Scientist: The target is a sequence from excinuclease ABC subunit C of Flavobacteriaceae, possibly just one domain of a protein that belongs to the bacterial DNA excision-repair machinery. Target sequence: MPFCYIIYSPQLDSYYTGSCANFDLRLKAHNSKKYVASYTSKSDDWKRFLVIQTETNKHALRLERKIKQMKSRVFIENLKKYPELVDKIKKQTSI
The binder is a nanobody, a single antibody domain that grips mainly through three loops, CDR1 to CDR3. Starting binder sequence: EVQLVESGGGLVQAGGSLRLSCVASGITLGDNTLAWYRQPPGNERDWVATIVFDDDYYADSVKGRFTVSRDNAKNTLYLQMNSLEPEDTATYYCWDSNNRIWGQGTLVTVSS

Predicted structure:
Amino acid sequence: MPFCYIIYSPQLDSYYTGSCANFDLRLKAHNSKKYVASYTSKSDDWKRFLVIQTETNKHALRLERKIKQMKSRVFIENLKKYPELVDKIKKQTSI
Amino acid sequence: EVQLVESGGGLVQAGGSLRLSCVASGITLGDNTLAWYRQPPGNERDWVATIVFDDDYYADSVKGRFTVSRDNAKNTLYLQMNSLEPEDTATYYCWDSNNRIWGQGTLVTVSS
Repeated sequence: MPFCYIIYSPQLDSYYTGSCANFDLRLKAHNSKKYVASYTSKSDDWKRFLVIQTETNKHALRLERKIKQMKSRVFIENLKKYPELVDKIKKQTSI
Repeated sequence: EVQLVESGGGLVQAGGSLRLSCVASGITLGDNTLAWYRQPPGNERDWVATIVFDDDYYADSVKGRFTVSRDNAKNTLYLQMNSLEPEDTATYYCWDSNNRIWGQGTLVTVSS
């Protein structure tokens, strides 16, 4: 089952949004700086912030795009604070 | 004027405890993302702990010994530091991520 995820680096005080098939492996890859060209290579202290399971890879990608499109730290933090907001954006991106 | 002012630092023996306070004025801390960092003498500033809503995160070196908390009625962020070690010696800074403001720091010295 695929995932859309948000991770947080306390060292950078920054969030990163992505999608993957296996979150635990993806998180370890970020923290080992496997993705050299990625913003996430700037730190090795990435933590799970929010992980959203989807039924399809296309849905996970649409969700990732929606979250990145907002370009809003407040929006990301609200996704954690308000579970109904997660439900809303899952519905908005399900097609 | 907006300020974060840390207090509670000092000299303490290894194994001891301190509680740091960071009082905000000119802003309300509220639900902001708040953090503690520390700068050991001659070194870079290192992350210590962060509070995001009801979640708290800790650097591996302080897990189980330090606790971050906030009191919105007093507009204050706290860091409870237990089982202090000489390696915890540093200037400790509070950080409000939403307003992007640092405090001026409070020195903690842990003697062996």
Where on the target does it sit, and how far can we trust what we say about it?

Colleague: Residues are numbered sequentially along each chain. The site combines a helical face, with target residues R73, V74, E77, K80 and K81, and strands carrying Y8, D13, Y15, K47, R48 and F49. Loop residues P10, Q11 and D45 complete it. So there are basic groups, a few acids and some exposed rings. As for trust, the structures and the binding effects we discuss are all calculated; none has been measured at the bench.

Scientist: Begin with CDR2 of the binder. Describe the binding consequence of the Y57→V variant.

Colleague: Decline, as predicted. Y57 lies against the target's K47 in the starting design, and the model can't settle V57 into a reliable position. Valine is smaller and has no ring, so it probably covers the lysine's long chain less well. Y57 stays in the working design.

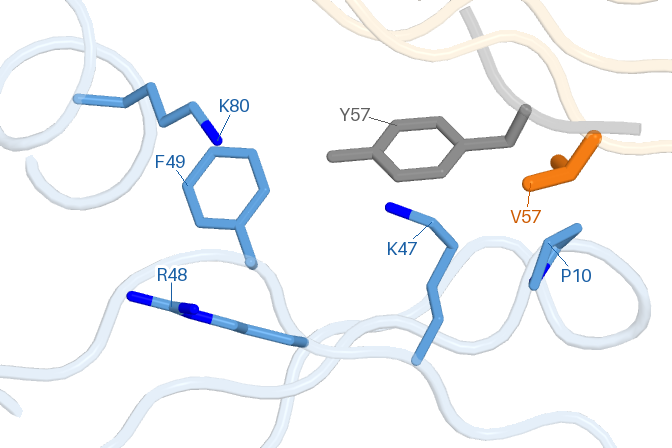
Close-up of Y57→V, with the old binder side chain in gray, the new one in orange and target residues P10, K47, R48, F49 and K80 in blue. The close-ups each come from a single predicted structure, whose polar contacts are dashed; the text follows the consensus of the predictions, so the two can differ.

Scientist: Now CDR1. I'm worried D31→S might wreck binding. Should I be?

Colleague: Yes, binding is predicted to worsen. D31 forms a salt bridge with the target's K81. Serine is polar but uncharged, so it can't replace that attraction, which is the likely reason for the loss. The model gives no dependable placement for S31 either. The working design keeps D31.

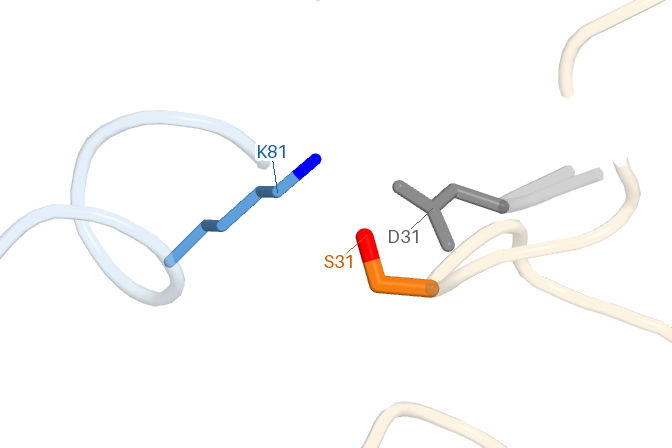
Close-up of D31→S, showing the old and new binder side chains near target residue K81.

Scientist: Back to CDR2. Suppose the working design acquires F53→E. Which direction would binding move?

Colleague: Downward, most likely, according to the model. F53 rests on the target's E77 and K81. Glutamate swaps a broad, greasy ring for a charged chain, and losing that ring probably matters more than any attraction to K81. That's an inference, since E53 has no trustworthy modelled position. F53 remains.

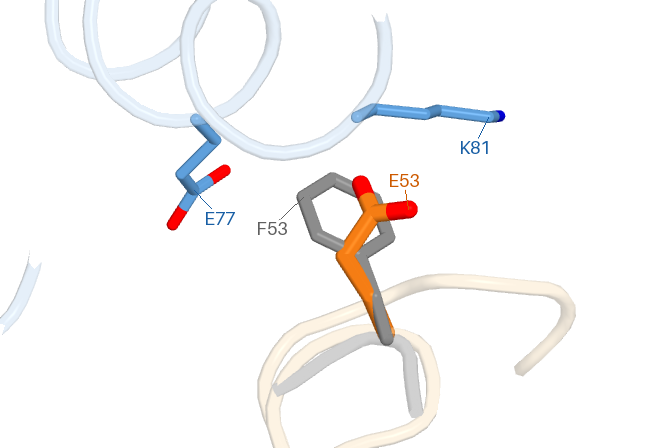
Close-up of F53→E, with the variant laid onto the earlier design's pose and target residues E77 and K81 shown.

Scientist: In CDR3, is the S97→P variant a gain or a loss for binding, in your view?

Colleague: Seemingly neither; the prediction is a wash. S97 hydrogen-bonds to the target's D13 and R73, while P97 merely rests against the same two residues. Other contacts shift too. T33 picks up a hydrogen bond to Y15, and N98 gains one to R73 along with contact to V74. Against that, D31 loses its salt bridge with K81, D55 loses its own with K80, and F53 leaves E77. Perhaps the gains and losses offset each other. A tie doesn't displace the working design, so S97 stays.

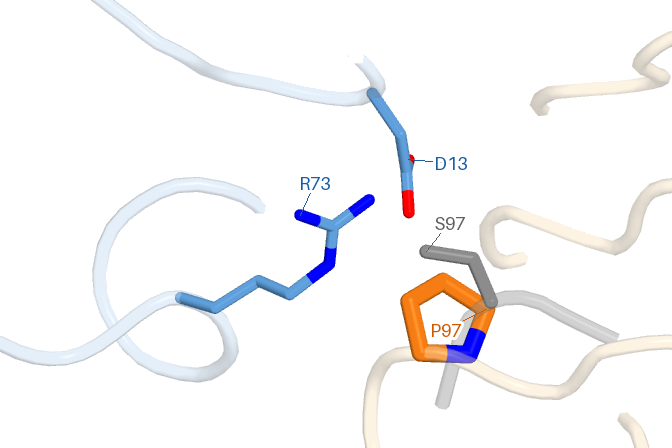
Close-up of S97→P, showing the two binder side chains with target residues D13 and R73.

Scientist: Predict the outcome of D55→L, in CDR2, on complex formation with the target.

Colleague: It's predicted to leave complex formation about as it was. D55 makes a salt bridge with the target's K80, which an uncharged leucine can't do, and L55 isn't placed with any confidence. The contacts don't explain why the loss costs so little. One possible reading is that this bridge contributes little to begin with. Being only level, the mutation isn't carried forward.

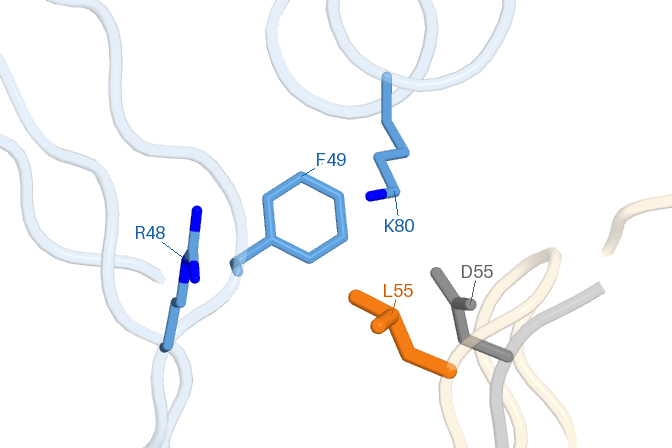
Close-up of D55→L, with target residues R48, F49 and K80 drawn around the old and new side chains.

Scientist: Return to CDR1. Describe the binding consequence of the D31→G variant.

Colleague: Decline, again as a prediction. Glycine has no side chain at all, so the salt bridge from D31 to the target's K81 has nothing to replace it, and the model is unsure where G31 sits. Serine and glycine share one shortcoming here: neither carries a negative charge. That makes the charge the likeliest thing being missed. D31 stays.

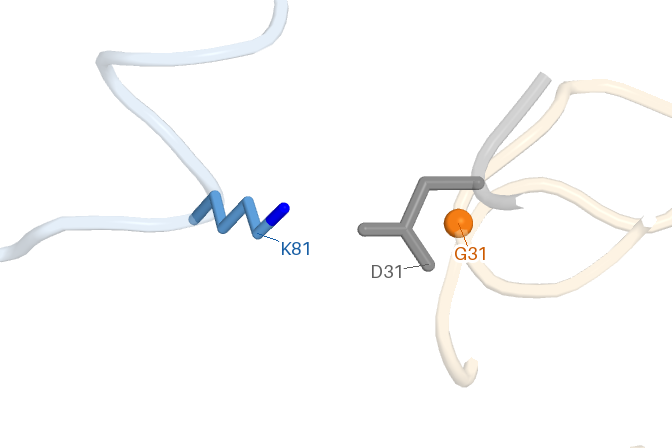
Close-up of D31→G, showing the position beside target residue K81.

Scientist: I'm worried D54→E, in CDR2, might wreck binding. Should I be?

Colleague: No, it's predicted to enhance it. E54 enters the working design. The contacts don't tell us why, though. Neither D54 nor E54 keeps a steady contact with the target. Glutamate has the same negative charge on a slightly longer chain, and I wouldn't build a mechanism on that alone.

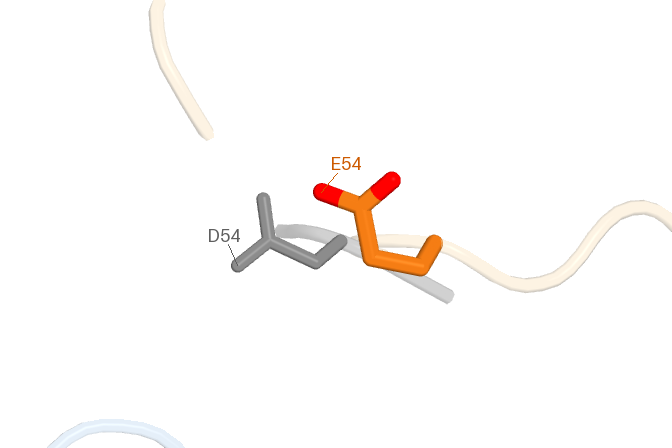
Close-up of D54→E, showing the old and new binder side chains with no target residue near enough to be drawn.

Scientist: Now suppose the working design, with E54, acquires V52→L, also in CDR2. Which direction would binding move?

Colleague: Upward, most likely, by the model's reckoning. V52 touches the target's Y8, and L52 touches both Y8 and F49. Leucine is the larger nonpolar side chain, so it plausibly offers more greasy surface to those two rings. There's a trade, as F53 gives up its contact with K81, but the prediction is still a clear improvement. The working design now carries L52 and E54.

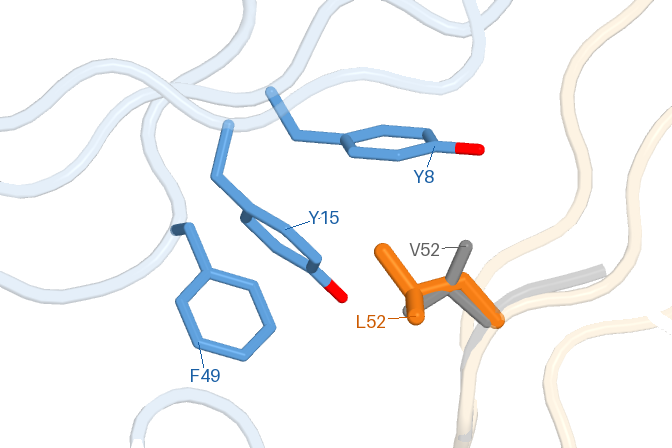
Close-up of V52→L, with target residues Y8, Y15 and F49 shown.

Scientist: In CDR3, is the N98→F variant a gain or a loss for binding, in your view?

Colleague: Seemingly a loss, and a large one in the prediction. In the working design N98 hydrogen-bonds to the target's E77. Phenylalanine's side chain can't form that bond, and it's much bulkier, so either feature could be to blame. F98 has no reliable modelled position that would help us choose. N98 stays.

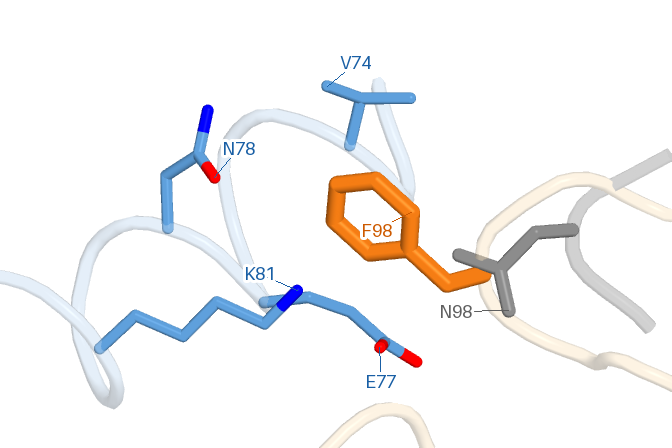
Close-up of N98→F, with target residues V74, E77, N78 and K81 drawn.

Scientist: Predict the outcome of F53→K, in CDR2, on complex formation with the target.

Colleague: Complex formation is predicted to be strongly disfavoured. F53 now lies against the target's F49, E77 and K80. Lysine could in principle attract E77, but it gives up the aromatic ring, and the model finds no convincing place for it. Glutamate failed to improve this position as well, so neither sign of charge appears to make up for the missing ring. F53 is retained.

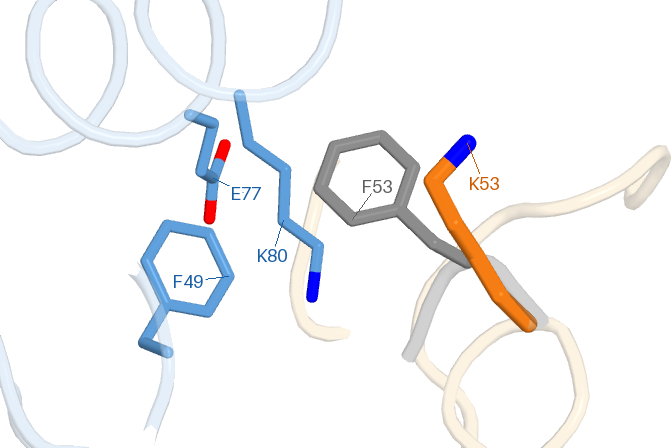
Close-up of F53→K, showing target residues F49, E77 and K80.

Scientist: Back in CDR3, describe the binding consequence of the S97→W variant.

Colleague: Decline, and a steep one as predicted. S97 is hydrogen-bonding to the target's D13 and R73. Tryptophan is far larger than serine, and its bulk is probably hard to fit, though W97 isn't placed confidently enough to show a clash. The more compact proline came out level, but in the original design, so the comparison is only suggestive. S97 stays.

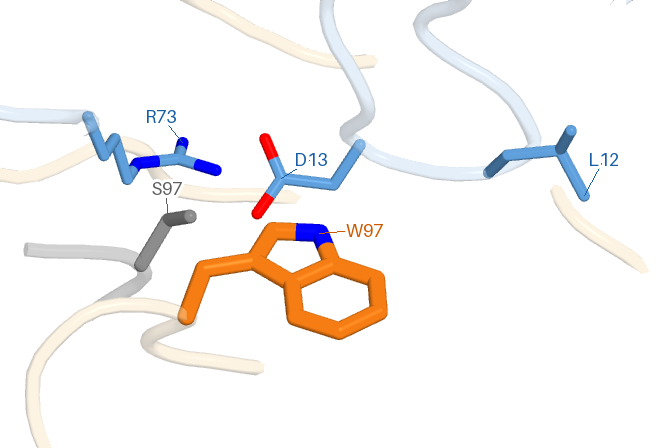
Close-up of S97→W, with target residues L12, D13 and R73 shown.

Scientist: CDR2 once more. I'm worried F53→G might wreck binding. Should I be?

Colleague: Yes, binding is predicted to worsen severely. Glycine takes away the whole side chain that meets the target's F49, E77 and K80, and no reliable arrangement emerges for G53. Glutamate, lysine and glycine differ in charge and size, but all of them lack an aromatic ring. That shared lack is the simplest explanation. F53 stays.

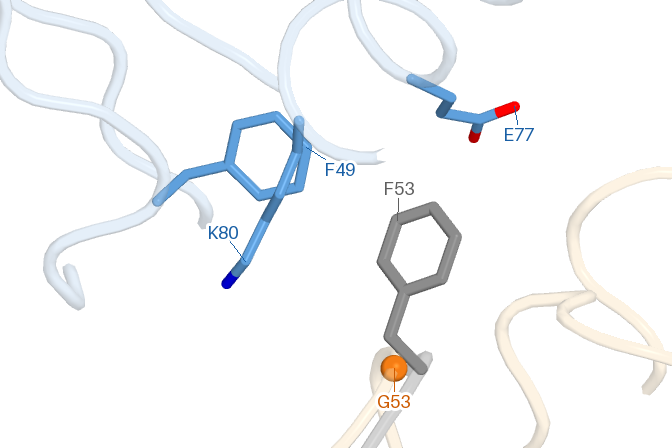
Close-up of F53→G in the design carrying L52 and E54, with target residues F49, E77 and K80 drawn.

Scientist: Suppose the working design acquires Y57→H, in the same loop. Which direction would binding move?

Colleague: Downward, most likely, and by a wide margin in the prediction. Y57 now touches P10 as well as K47 on the target. Histidine does have a ring, so aromaticity alone isn't enough. Like valine, it's smaller than tyrosine, and reduced coverage is a reasonable inference for both. H57 has no dependable position, so the detail stays open. Y57 is kept.

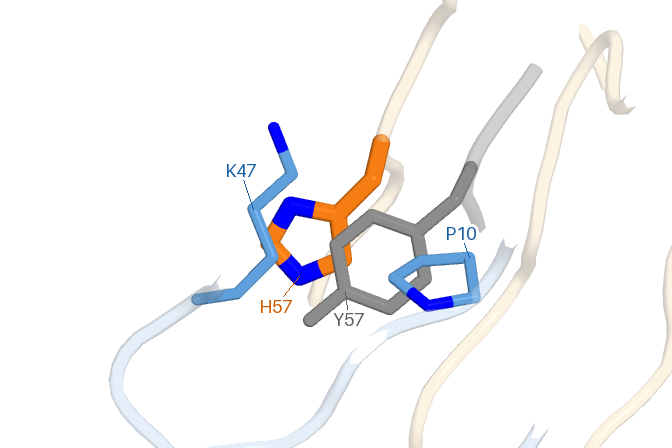
Close-up of Y57→H, showing target residues P10 and K47.

Scientist: In CDR3, is the W95→K variant a gain or a loss for binding, in your view?

Colleague: Seemingly a gain, by prediction. W95 hydrogen-bonds to the target's D13, whereas K95 forms a salt bridge with it. A positive lysine facing a negative aspartate is a natural charge match, and probably the source of the benefit. S97 loses its hydrogen bond to R73 along the way, without cancelling the gain. K95 joins L52 and E54 in the working design.

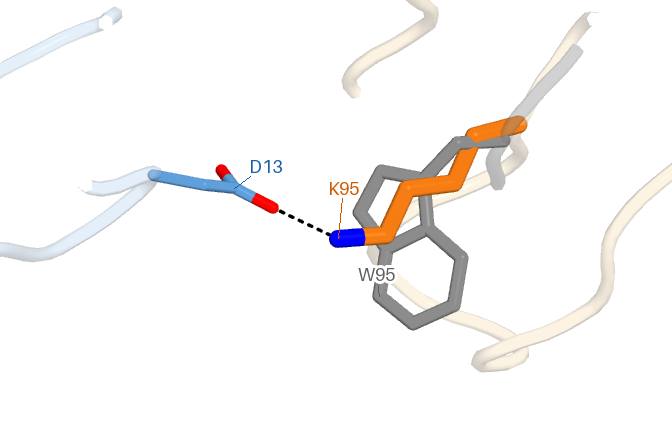
Close-up of W95→K, with target residue D13 shown beside the old and new side chains.

Scientist: Predict the outcome of T33→H, in CDR1, on complex formation with the target.

Colleague: Complex formation is predicted to be favoured. T33 hydrogen-bonds to the target's E77. H33 keeps that bond, adds another to Y8 and also lies against Y8. Histidine combines polar groups with a ring, so it can plausibly serve both neighbours. S97 loses its hydrogen bond to D13, yet the prediction still improves. H33 is carried forward.

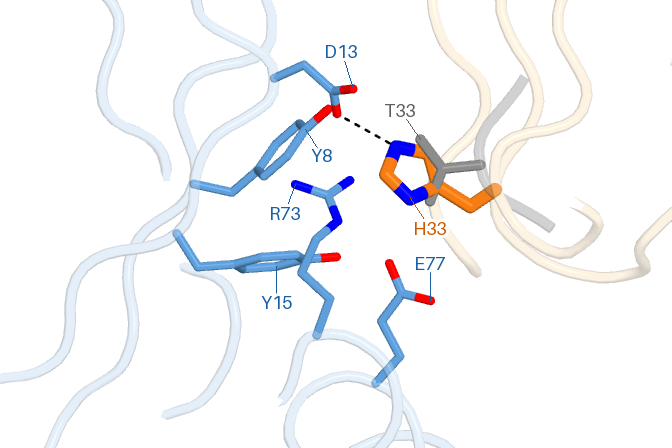
Close-up of T33→H, with target residues Y8, D13, Y15, R73 and E77 drawn.

Scientist: With H33 and K95 in place, F53→G can be asked again. Describe the binding consequence of that variant.

Colleague: Decline, and once more a large one in the model. F53 now touches the target's F49, E77, K80 and K81, and glycine offers no side chain to meet any of them. G53 can't be positioned with confidence here either. The new mutations evidently don't make up for losing the ring, so F53 stays.

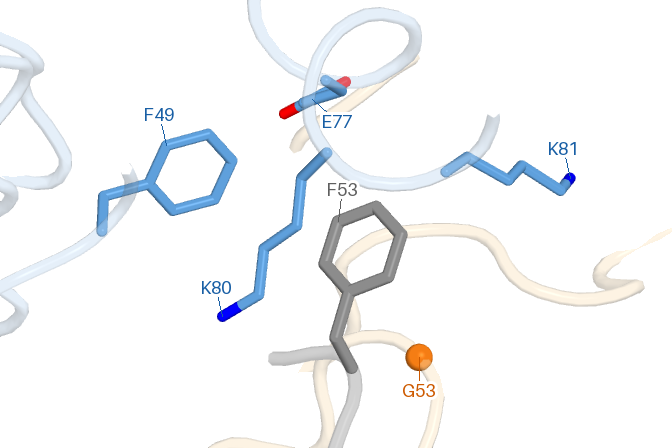
Close-up of F53→G in the design carrying H33, L52, E54 and K95, with target residues F49, E77, K80 and K81 shown.

Scientist: Which design is the overall best, then?

Colleague: The one carrying T33→H/V52→L/D54→E/W95→K. It's predicted to bind far better than the starting design, and its modelled interface is confident. Final binder sequence: EVQLVESGGGLVQAGGSLRLSCVASGITLGDNHLAWYRQPPGNERDWVATILFEDDYYADSVKGRFTVSRDNAKNTLYLQMNSLEPEDTATYYCKDSNNRIWGQGTLVTVSS

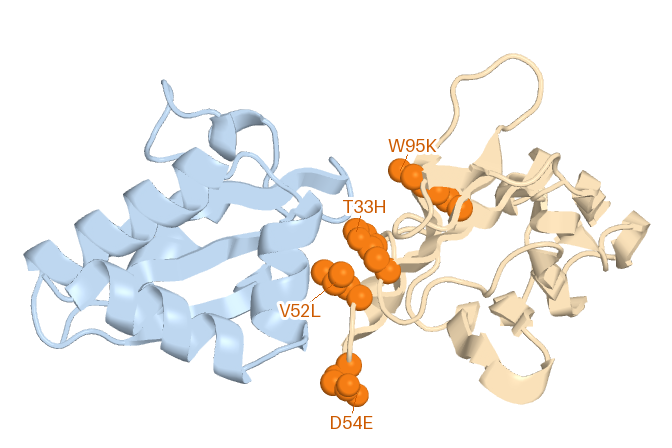
The whole final complex, with the target in pale blue, the binder in pale orange and the side chains that differ from the start as orange spheres.

Scientist: What does this target want from a binder?

Colleague: The predictions favor charge matching at two points. An acid at binder position 31 suits the target's K81, and serine and glycine both fall short there. A lysine at 95 suits D13, improving on a tryptophan that was already hydrogen-bonded to it.

Between those points, they favor rings and greasy surface. Position 53 needs its phenylalanine against F49, E77, K80 and K81; glutamate, lysine and glycine all lose. Position 57 prefers a full-sized tyrosine over P10 and K47, since valine and histidine both do worse. Leucine at 52 reaches Y8 and F49, and histidine at 33 serves Y8 and E77. The framework's W47 also covers P10 and Q11, but no variant tests it.

In CDR3, avoid bulk: phenylalanine at 98 and tryptophan at 97 are both predicted to be very costly. N98 is worth keeping for its hydrogen bond to E77, though a single substitution can't separate the lost bond from the added size. S97 is less clear, because proline is tolerated in the original design and the final interface no longer relies on serine's hydrogen bonds.

Finally, not every salt bridge deserves protection. Losing the one from D55 to K80 changes little in the prediction. And E54 helps without a visible contact, so take it as an observation, not a rule.